A loop glutamine, flanked in sequence by a valine and a nearby phenylalanine, marked the site on the target, a lipocalin-like domain-containing protein from Salinimicrobium. The binder was a nanobody of 119 residues. All structures and outcomes described here were computed by a model, and none was measured.

Target sequence: MKKYLLLLAAFGLFLFSSCSEDDDGGETENSIVATWQLTAVNPTIPGWDLSACDENPEITFSTNGSADWTLYDSENNCAAVSSTGDWVKNSDGTYTITIPDVGEFDGTVNFSGANKFTFNTSVQTFPVVLTFEK

Starting nanobody: EVQLVESGGGLVQPGGSLRLSCAASGRTFFILAMGWFRQAPGQEREFVALIFLIYDITDYSDSAKGRFTISRDNAKNTVYLQMNSLKPEDTGVYFCAADTNNGLTFNYWGQGTQVTVSS

Predicted starting complex, target first:
Amino acid sequence: MKKYLLLLAAFGLFLFSSCSEDDDGGETENSIVATWQLTAVNPTIPGWDLSACDENPEITFSTNGSADWTLYDSENNCAAVSSTGDWVKNSDGTYTITIPDVGEFDGTVNFSGANKFTFNTSVQTFPVVLTFEK
Amino acid sequence: EVQLVESGGGLVQPGGSLRLSCAASGRTFFILAMGWFRQAPGQEREFVALIFLIYDITDYSDSAKGRFTISRDNAKNTVYLQMNSLKPEDTGVYFCAADTNNGLTFNYWGQGTQVTVSS
Repeated sequence: MKKYLLLLAAFGLFLFSSCSEDDDGGETENSIVATWQLTAVNPTIPGWDLSACDENPEITFSTNGSADWTLYDSENNCAAVSSTGDWVKNSDGTYTITIPDVGEFDGTVNFSGANKFTFNTSVQTFPVVLTFEK
Repeated sequence: EVQLVESGGGLVQPGGSLRLSCAASGRTFFILAMGWFRQAPGQEREFVALIFLIYDITDYSDSAKGRFTISRDNAKNTVYLQMNSLKPEDTGVYFCAADTNNGLTFNYWGQGTQVTVSS
């Protein structure tokens, strides 16, 4: 009861100032700095149905710490909806992605080669895996 | 933006039932959870029930558990609250809320519908 009423207050922001590339080794250092398409959401979330429009949602991570994303609204003739958020790689190696009016997503990034990664995060406390591909 | 419109409130005798509806419109794509809250005059708004759109998992306050059921109609962006075995202490304005944030902040609210339980 109190928990949900107290959550009506403003959400706390976890932003670390490090937006530069991580130095945690690897051959050619895989990086999320690129434009990616969202190709899978597991489990499926109603409203995040990737089959409803021809275009997949896209996100561009920039070195300045911006995260520009575009989705296609199936309830509005697949019109593009764009927003600019922020991202940071935290000191423990996790990532925080913040999208205005959508929220903050903390999680781990796992690359499958240079052209694919998964983001293991939570949505409303439930584990969710997002798959991004170039 | 998201707009929420409640309906189904009214006057009912103790032991009776009501079914509240909440229709969501606008940018409903971002809705991650919906819920019901209520407020009696002079009291703080209190949680009644919620449904997470992921897996349709539900949660209830102690006072609602066993008597109220929250459910959802995916095709109509509509959430329902079936209220059974109503008591005078259930009297209040019932608000629909939606959360588009990853954090259960419930950032959108309807205007409320009055429920009065009295003989």

Residues were numbered sequentially along each chain, not by an antibody scheme. That glutamine, target Q124, was met by the nanobody's CDR3, while CDR1 lay against a hydrophobic patch of target W48, W69 and L71, and CDR2 against target P43, I45, P46 and F126. Each mutant was compared with the template, the best design up to that point, beginning with the starting nanobody.

The first mutant carried F29L, I54L and N102D, and predicted affinity decreased sharply. In the template, N102 in CDR3 hydrogen-bonded to the backbone of target V102, E104, S122 and Q124. Aspartate lacks the amide's donor group and may have been poorly suited to those surroundings. The model could not place the mutant reliably, however, and the two leucines also altered residues that touched the target.

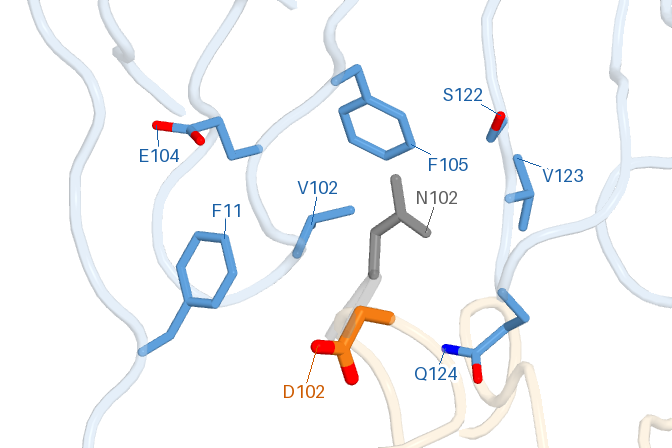
N102D laid onto the template's pose near target V102, E104, S122 and Q124, with the old side chain gray, the new one orange and target residues blue. Only one of the repeated predictions is pictured each time, with dashes for its possible hydrogen bonds; the discussion ignores those that don't recur across predictions.

With I57F and N102L, computed binding went far down, and no dependable pose emerged. Leucine was close to asparagine in size but could form no side-chain hydrogen bonds, a plausible cost at position 102. The larger ring at CDR2 position 57, where isoleucine had rested on target F126, may also have contributed.

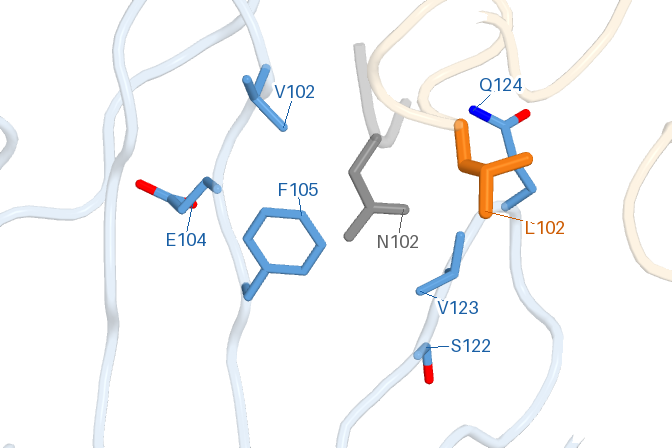
N102L laid onto the template's pose beside target V102, E104, F105 and S122.

Combining T28F, D99Y and T105N made the modelled interaction much weaker. Binder T28 had hydrogen-bonded to target E75, and binder D99 to target Q124, whereas T105 had no lasting contact. Bulky rings in place of two small polar side chains could have disrupted both bonds, although the pose was too uncertain to show this.

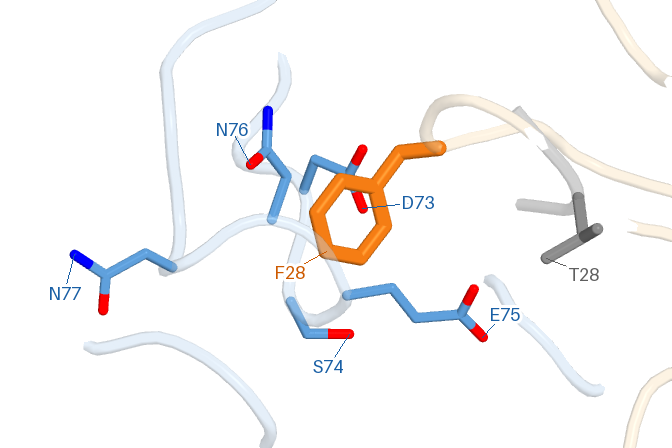
T28F laid onto the template's pose near target D73, S74 and E75.

The CDR2 pair F52N and D59E was predicted to be harmful and left the placement unresolved. Binder F52 had lain against target Q124 and F126, while D59 only grazed target Y4. Loss of the aromatic surface at 52 was therefore the likelier cause.

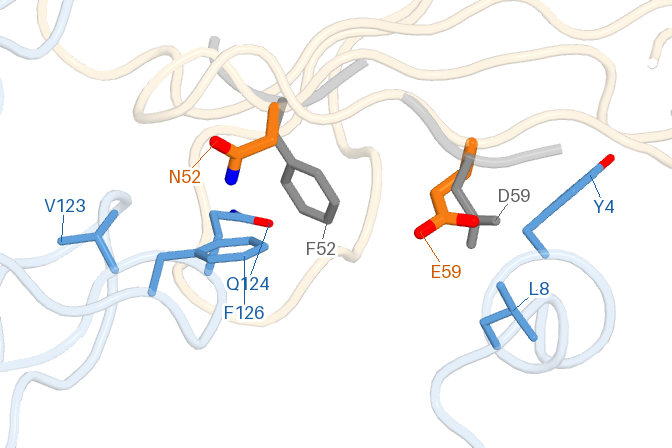
F52N and D59E with target Y4, Q124 and F126.

A mutant bearing T28N, F52S and N102F was far less likely to bind, by the model, which found no convincing arrangement for it. It placed a small polar residue where a ring had met target F126, and a ring where an amide had met the target backbone. Either mismatch might have sufficed.

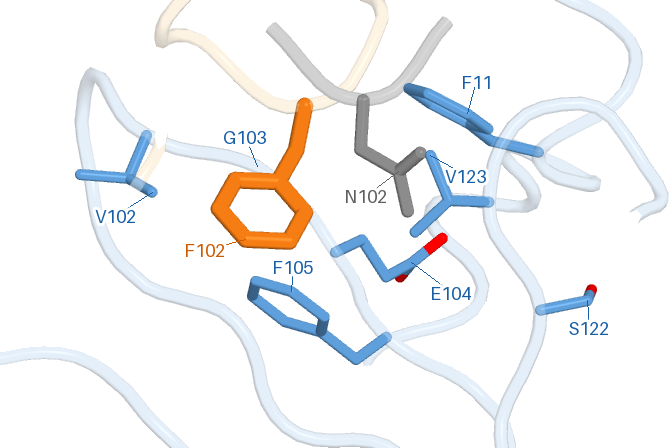
N102F with target V102, E104, F105 and S122.

When L32F was paired with N102W, predicted affinity decreased. In the template, L32 in CDR1 touched target W48, V123 and Q124. Phenylalanine kept that position hydrophobic, whereas tryptophan seemed too large to reproduce the hydrogen bonding of N102. Without a trustworthy pose, the two effects could not be separated.

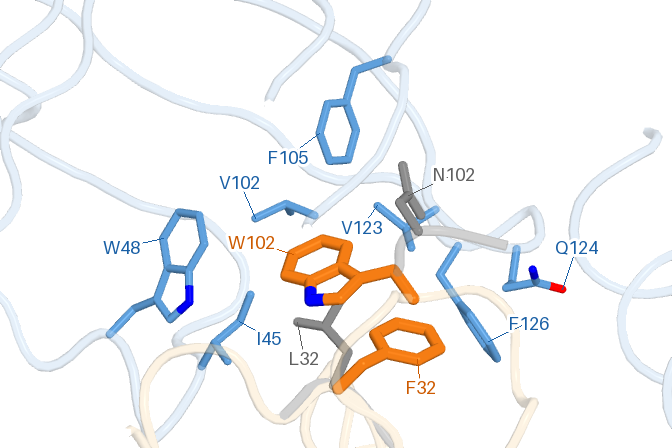
N102W and L32F with target W48, V102, F105, V123 and Q124.

F52Y, D59I and D99S together lowered computed binding, and the mutant was not placed with confidence. Tyrosine preserved the ring that faced target F126, serine could in principle still hydrogen-bond to target Q124, and position 59 had hardly been in contact. The old contacts offered no clear explanation.

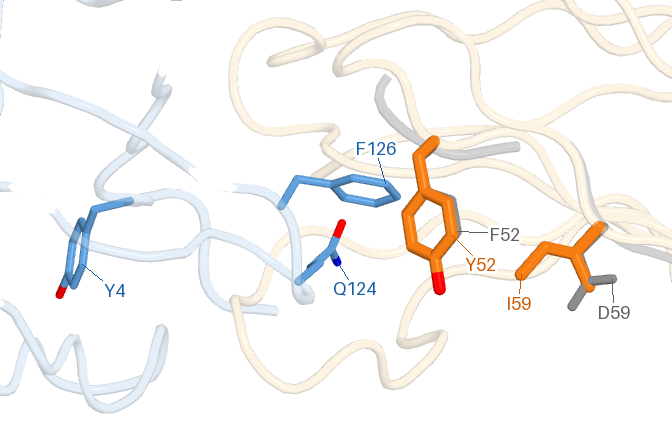
F52Y and D59I with target Y4, Q124 and F126.

The replacements L53F and N101I were predicted to be very harmful, and no reliable complex was obtained. Binder L53 had rested on target P46, and N101 had a backbone hydrogen bond to target Q124. Isoleucine retained that backbone, but its branched side chain may have distorted CDR3, or the new ring may have crowded the proline.

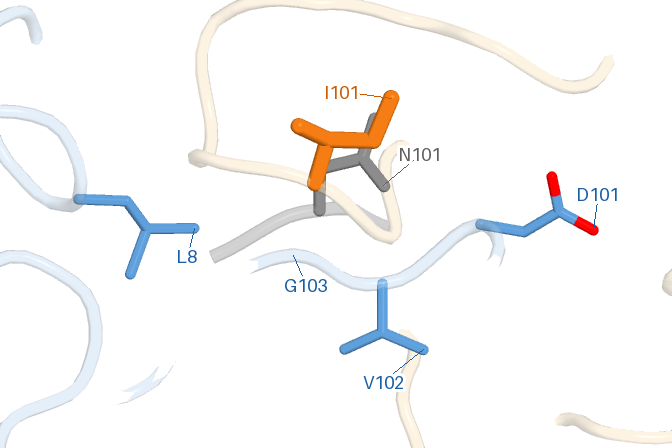
N101I beside target D101, V102 and G103.

For F30Y, F52L and T105S, the modelled interaction became weaker. The pose shifted, but binder Y30 kept the contacts with target W69, L71 and V102, and position 105 remained free of steady contact. L52 only brushed target Q124 and F126. Binder Y55 gained contact with target F126, while I54 lost target I45, suggesting that CDR2 sat less well without the ring at 52.

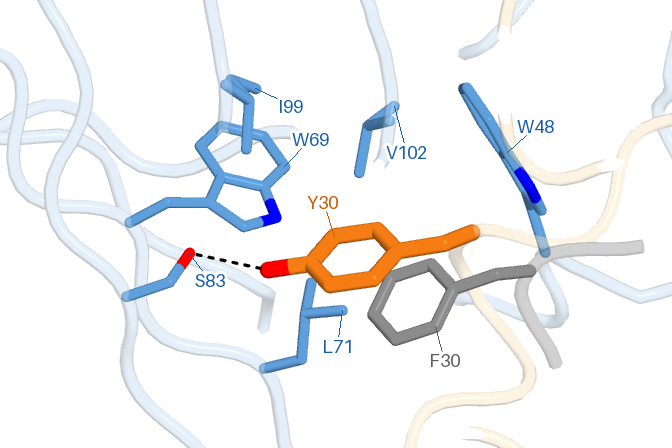
F30Y among target W48, W69, L71 and V102.

Introducing T28L, I57L and N101E caused a large decrease in predicted affinity, with no settled pose. Leucine at 28 could not keep the hydrogen bond to target E75, and glutamate at 101 brought a negative charge near target D101. Both were plausible costs, while the exchange at 57 was chemically mild.

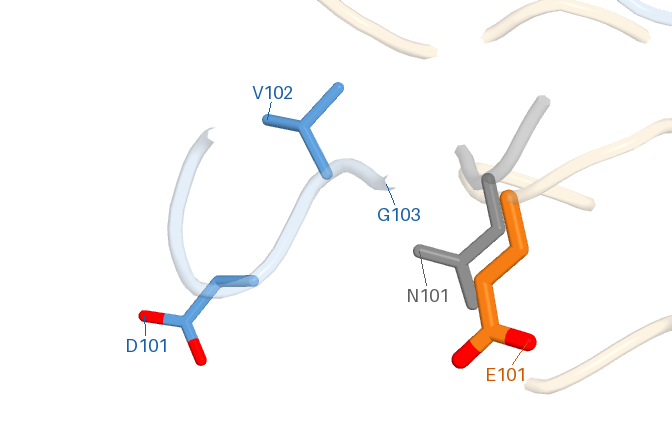
N101E beside target D101, V102 and G103.

With L32F and L104F, computed binding went up. Binder F32 retained target W48, V123 and Q124 and also reached V102, apparently filling the hydrophobic space more fully. In CDR3, F104 stayed on target Q124 and exchanged Y4 for T125, and binder Y55 gained contact with target F126. This mutant became the template. Its retention of N102 also suggested that N102W had been the liability in the earlier pairing with L32F.

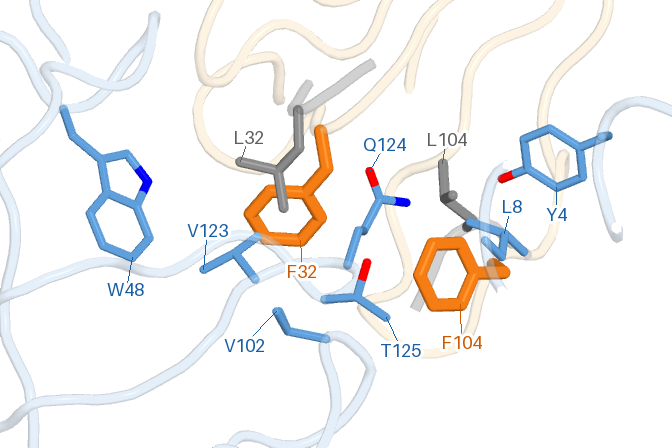
L32F and L104F with target W48, V102, V123, Q124 and T125.

The reversion F32L, combined with F52V, made the nanobody less likely to bind, by the model. L32 no longer reached target V102, although V52 still touched target Q124 and F126. Binder L53 lost target P46 and F104 lost target T125. A new backbone hydrogen bond from binder G103 to target Q124 apparently did not make up for the two missing rings.

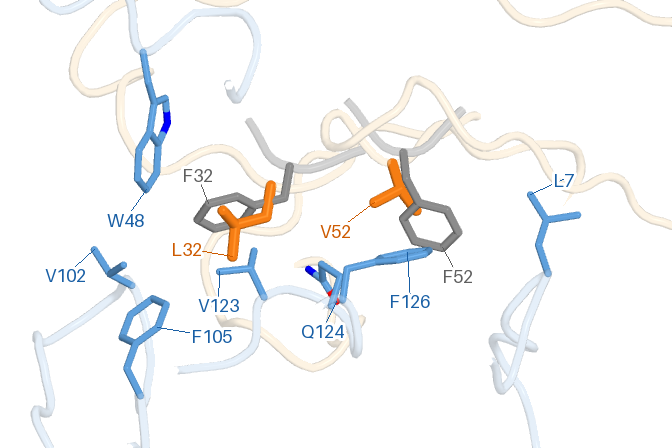
F32L and F52V with target W48, V102, Q124 and F126.

F30N and L50I weakened the modelled interaction greatly and left no credible pose. Binder F30 had nestled among target W48, W69, L71 and V102, whereas L50 had no steady contact in this template. A small polar amide in that hydrophobic patch was the more probable cause.

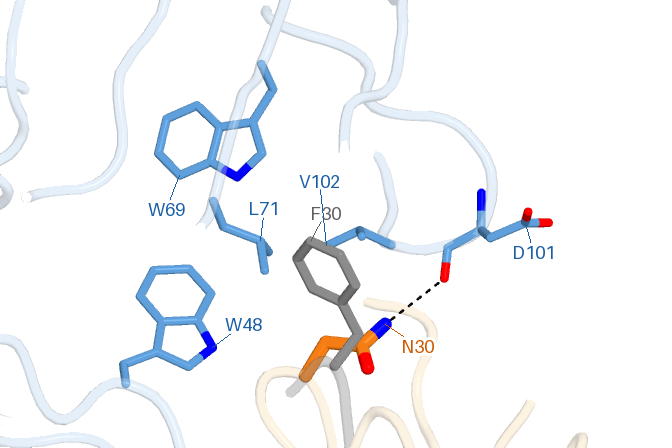
F30N among target W48, W69, L71 and V102.

Predicted affinity decreased for the mutant with T28N and F104L. Binder T28 now only skimmed target E75, and asparagine made similarly faint contact with E75 and G47. L104 kept target Q124 but not T125. Elsewhere, binder F29 lost target G47 and L53 lost target P46, so the cost may have been spread across the loops.

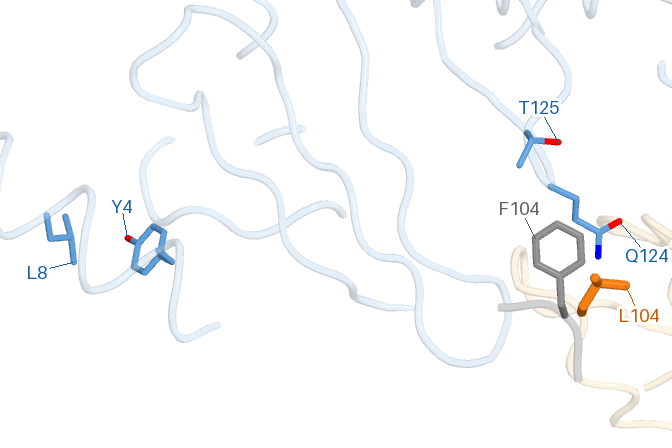
F104L with target Q124 and T125.

The pair F29W and F52Y was predicted to be helpful. W29 in CDR1 kept the backbone hydrogen bond to target W48 and the contacts with L71, D73 and V81, but no longer touched G47. Y52 lay against target Q124 and F126, as phenylalanine had. The larger indole may have covered its patch better, though the contacts did not explain the gain. Both replacements entered the template.

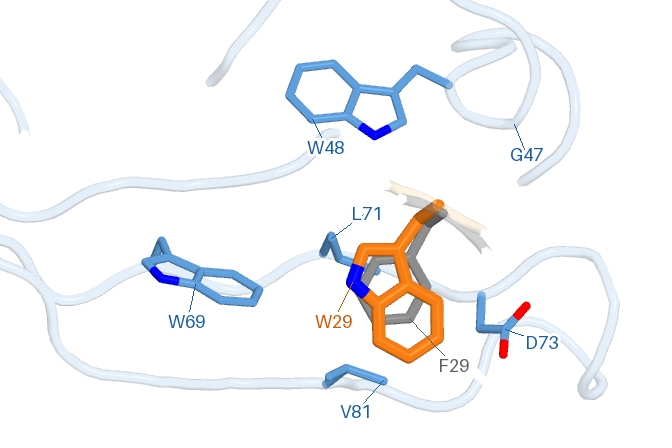
F29W with target W48, L71, D73 and V81.

After L53S, I57A and D99S, the modelled interaction grew stronger. Binder S53 lightly touched target I45 and P46, A57 still met target F126, and S99 preserved the hydrogen bond to target Q124 without a charge. Binder N101 gained contact with target V102, and N102 with target V123, while Y55 lost a hydrogen bond to the backbone of target P127. Smaller side chains may have let the loops settle closer. All three were carried forward.

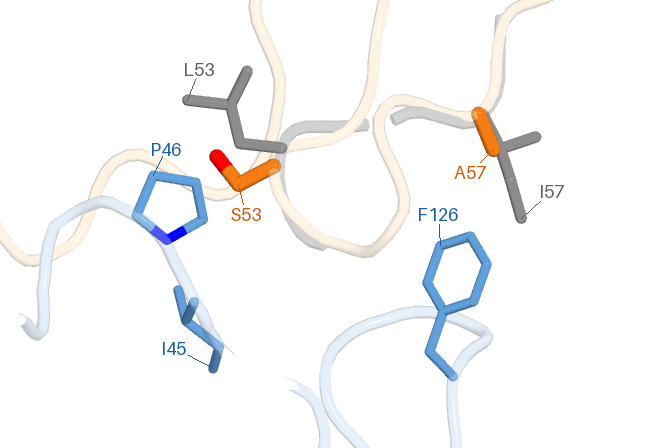
I57A and L53S with target I45, P46 and F126.

The CDR3 replacements T100R, G103D and F104L raised computed binding. R100, like threonine, only grazed target D101 and V102, D103 made faint contact with target Q124, and L104 kept Q124 while giving up T125. Binder F30 gained target I99, F32 exchanged target V102 for I45, and N102 lost target V123. Arginine may have suited the nearby acidic residue, but no salt bridge was seen. F104L had also appeared in a weaker mutant, so no single replacement could be credited. All three were retained.

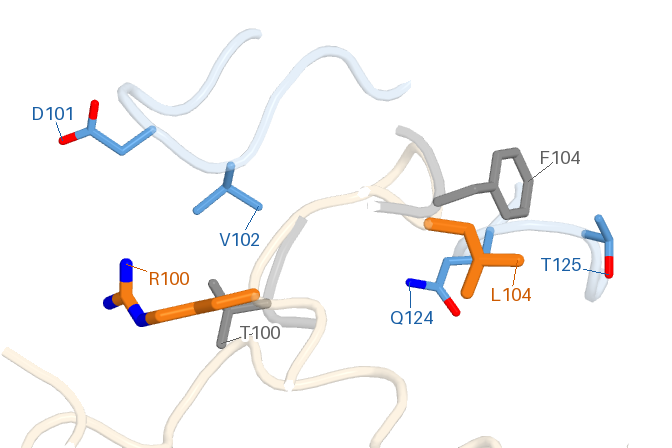
F104L and T100R with target D101, V102, Q124 and T125.

This last mutant was the best design overall, with a confidently modelled interface and a predicted affinity far above that of the starting nanobody. It differed from the start by F29W, L32F, F52Y, L53S, I57A, D99S, T100R and G103D, position 104 having returned to leucine.

Final nanobody: EVQLVESGGGLVQPGGSLRLSCAASGRTWFIFAMGWFRQAPGQEREFVALIYSIYDATDYSDSAKGRFTISRDNAKNTVYLQMNSLKPEDTGVYFCAASRNNDLTFNYWGQGTQVTVSS

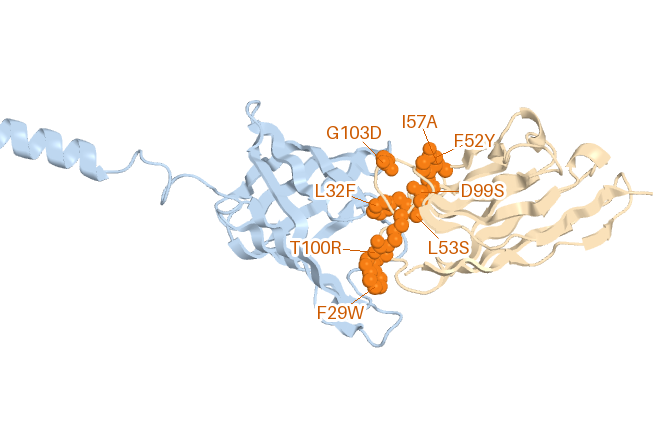
The final complex, with the target pale blue, the nanobody pale orange and side chains that differ from the start as orange spheres.

Taken together, the predictions favored aromatic side chains in CDR1 against the target's hydrophobic patch. Binder W29 covered target L71, D73 and V81, F30 sat among target W48, W69, I99 and V102, and F32 spanned target I45, W48, F105, V123 and Q124. In CDR2 they favored phenylalanine or tyrosine at 52, against target Q124 and F126, with binder I54 and Y55 also resting on that target ring. Small residues were sufficient at 53 and 57.

In CDR3, the predictions favored hydrogen bonding over bulk. A small polar side chain at 99 and the backbone of N101 engaged target Q124, and N102 bonded to the target backbone at V102, E104, S122 and Q124. Position 104 accepted leucine or phenylalanine. Computed binding fell in every mutant that replaced N101, N102 or T28, removed the ring at 30 or 52, or put tyrosine at 99. Since replacements were always made in groups, these were trends rather than isolated effects, but the predictions favored avoiding such changes, above all at N102 and the ring at 52.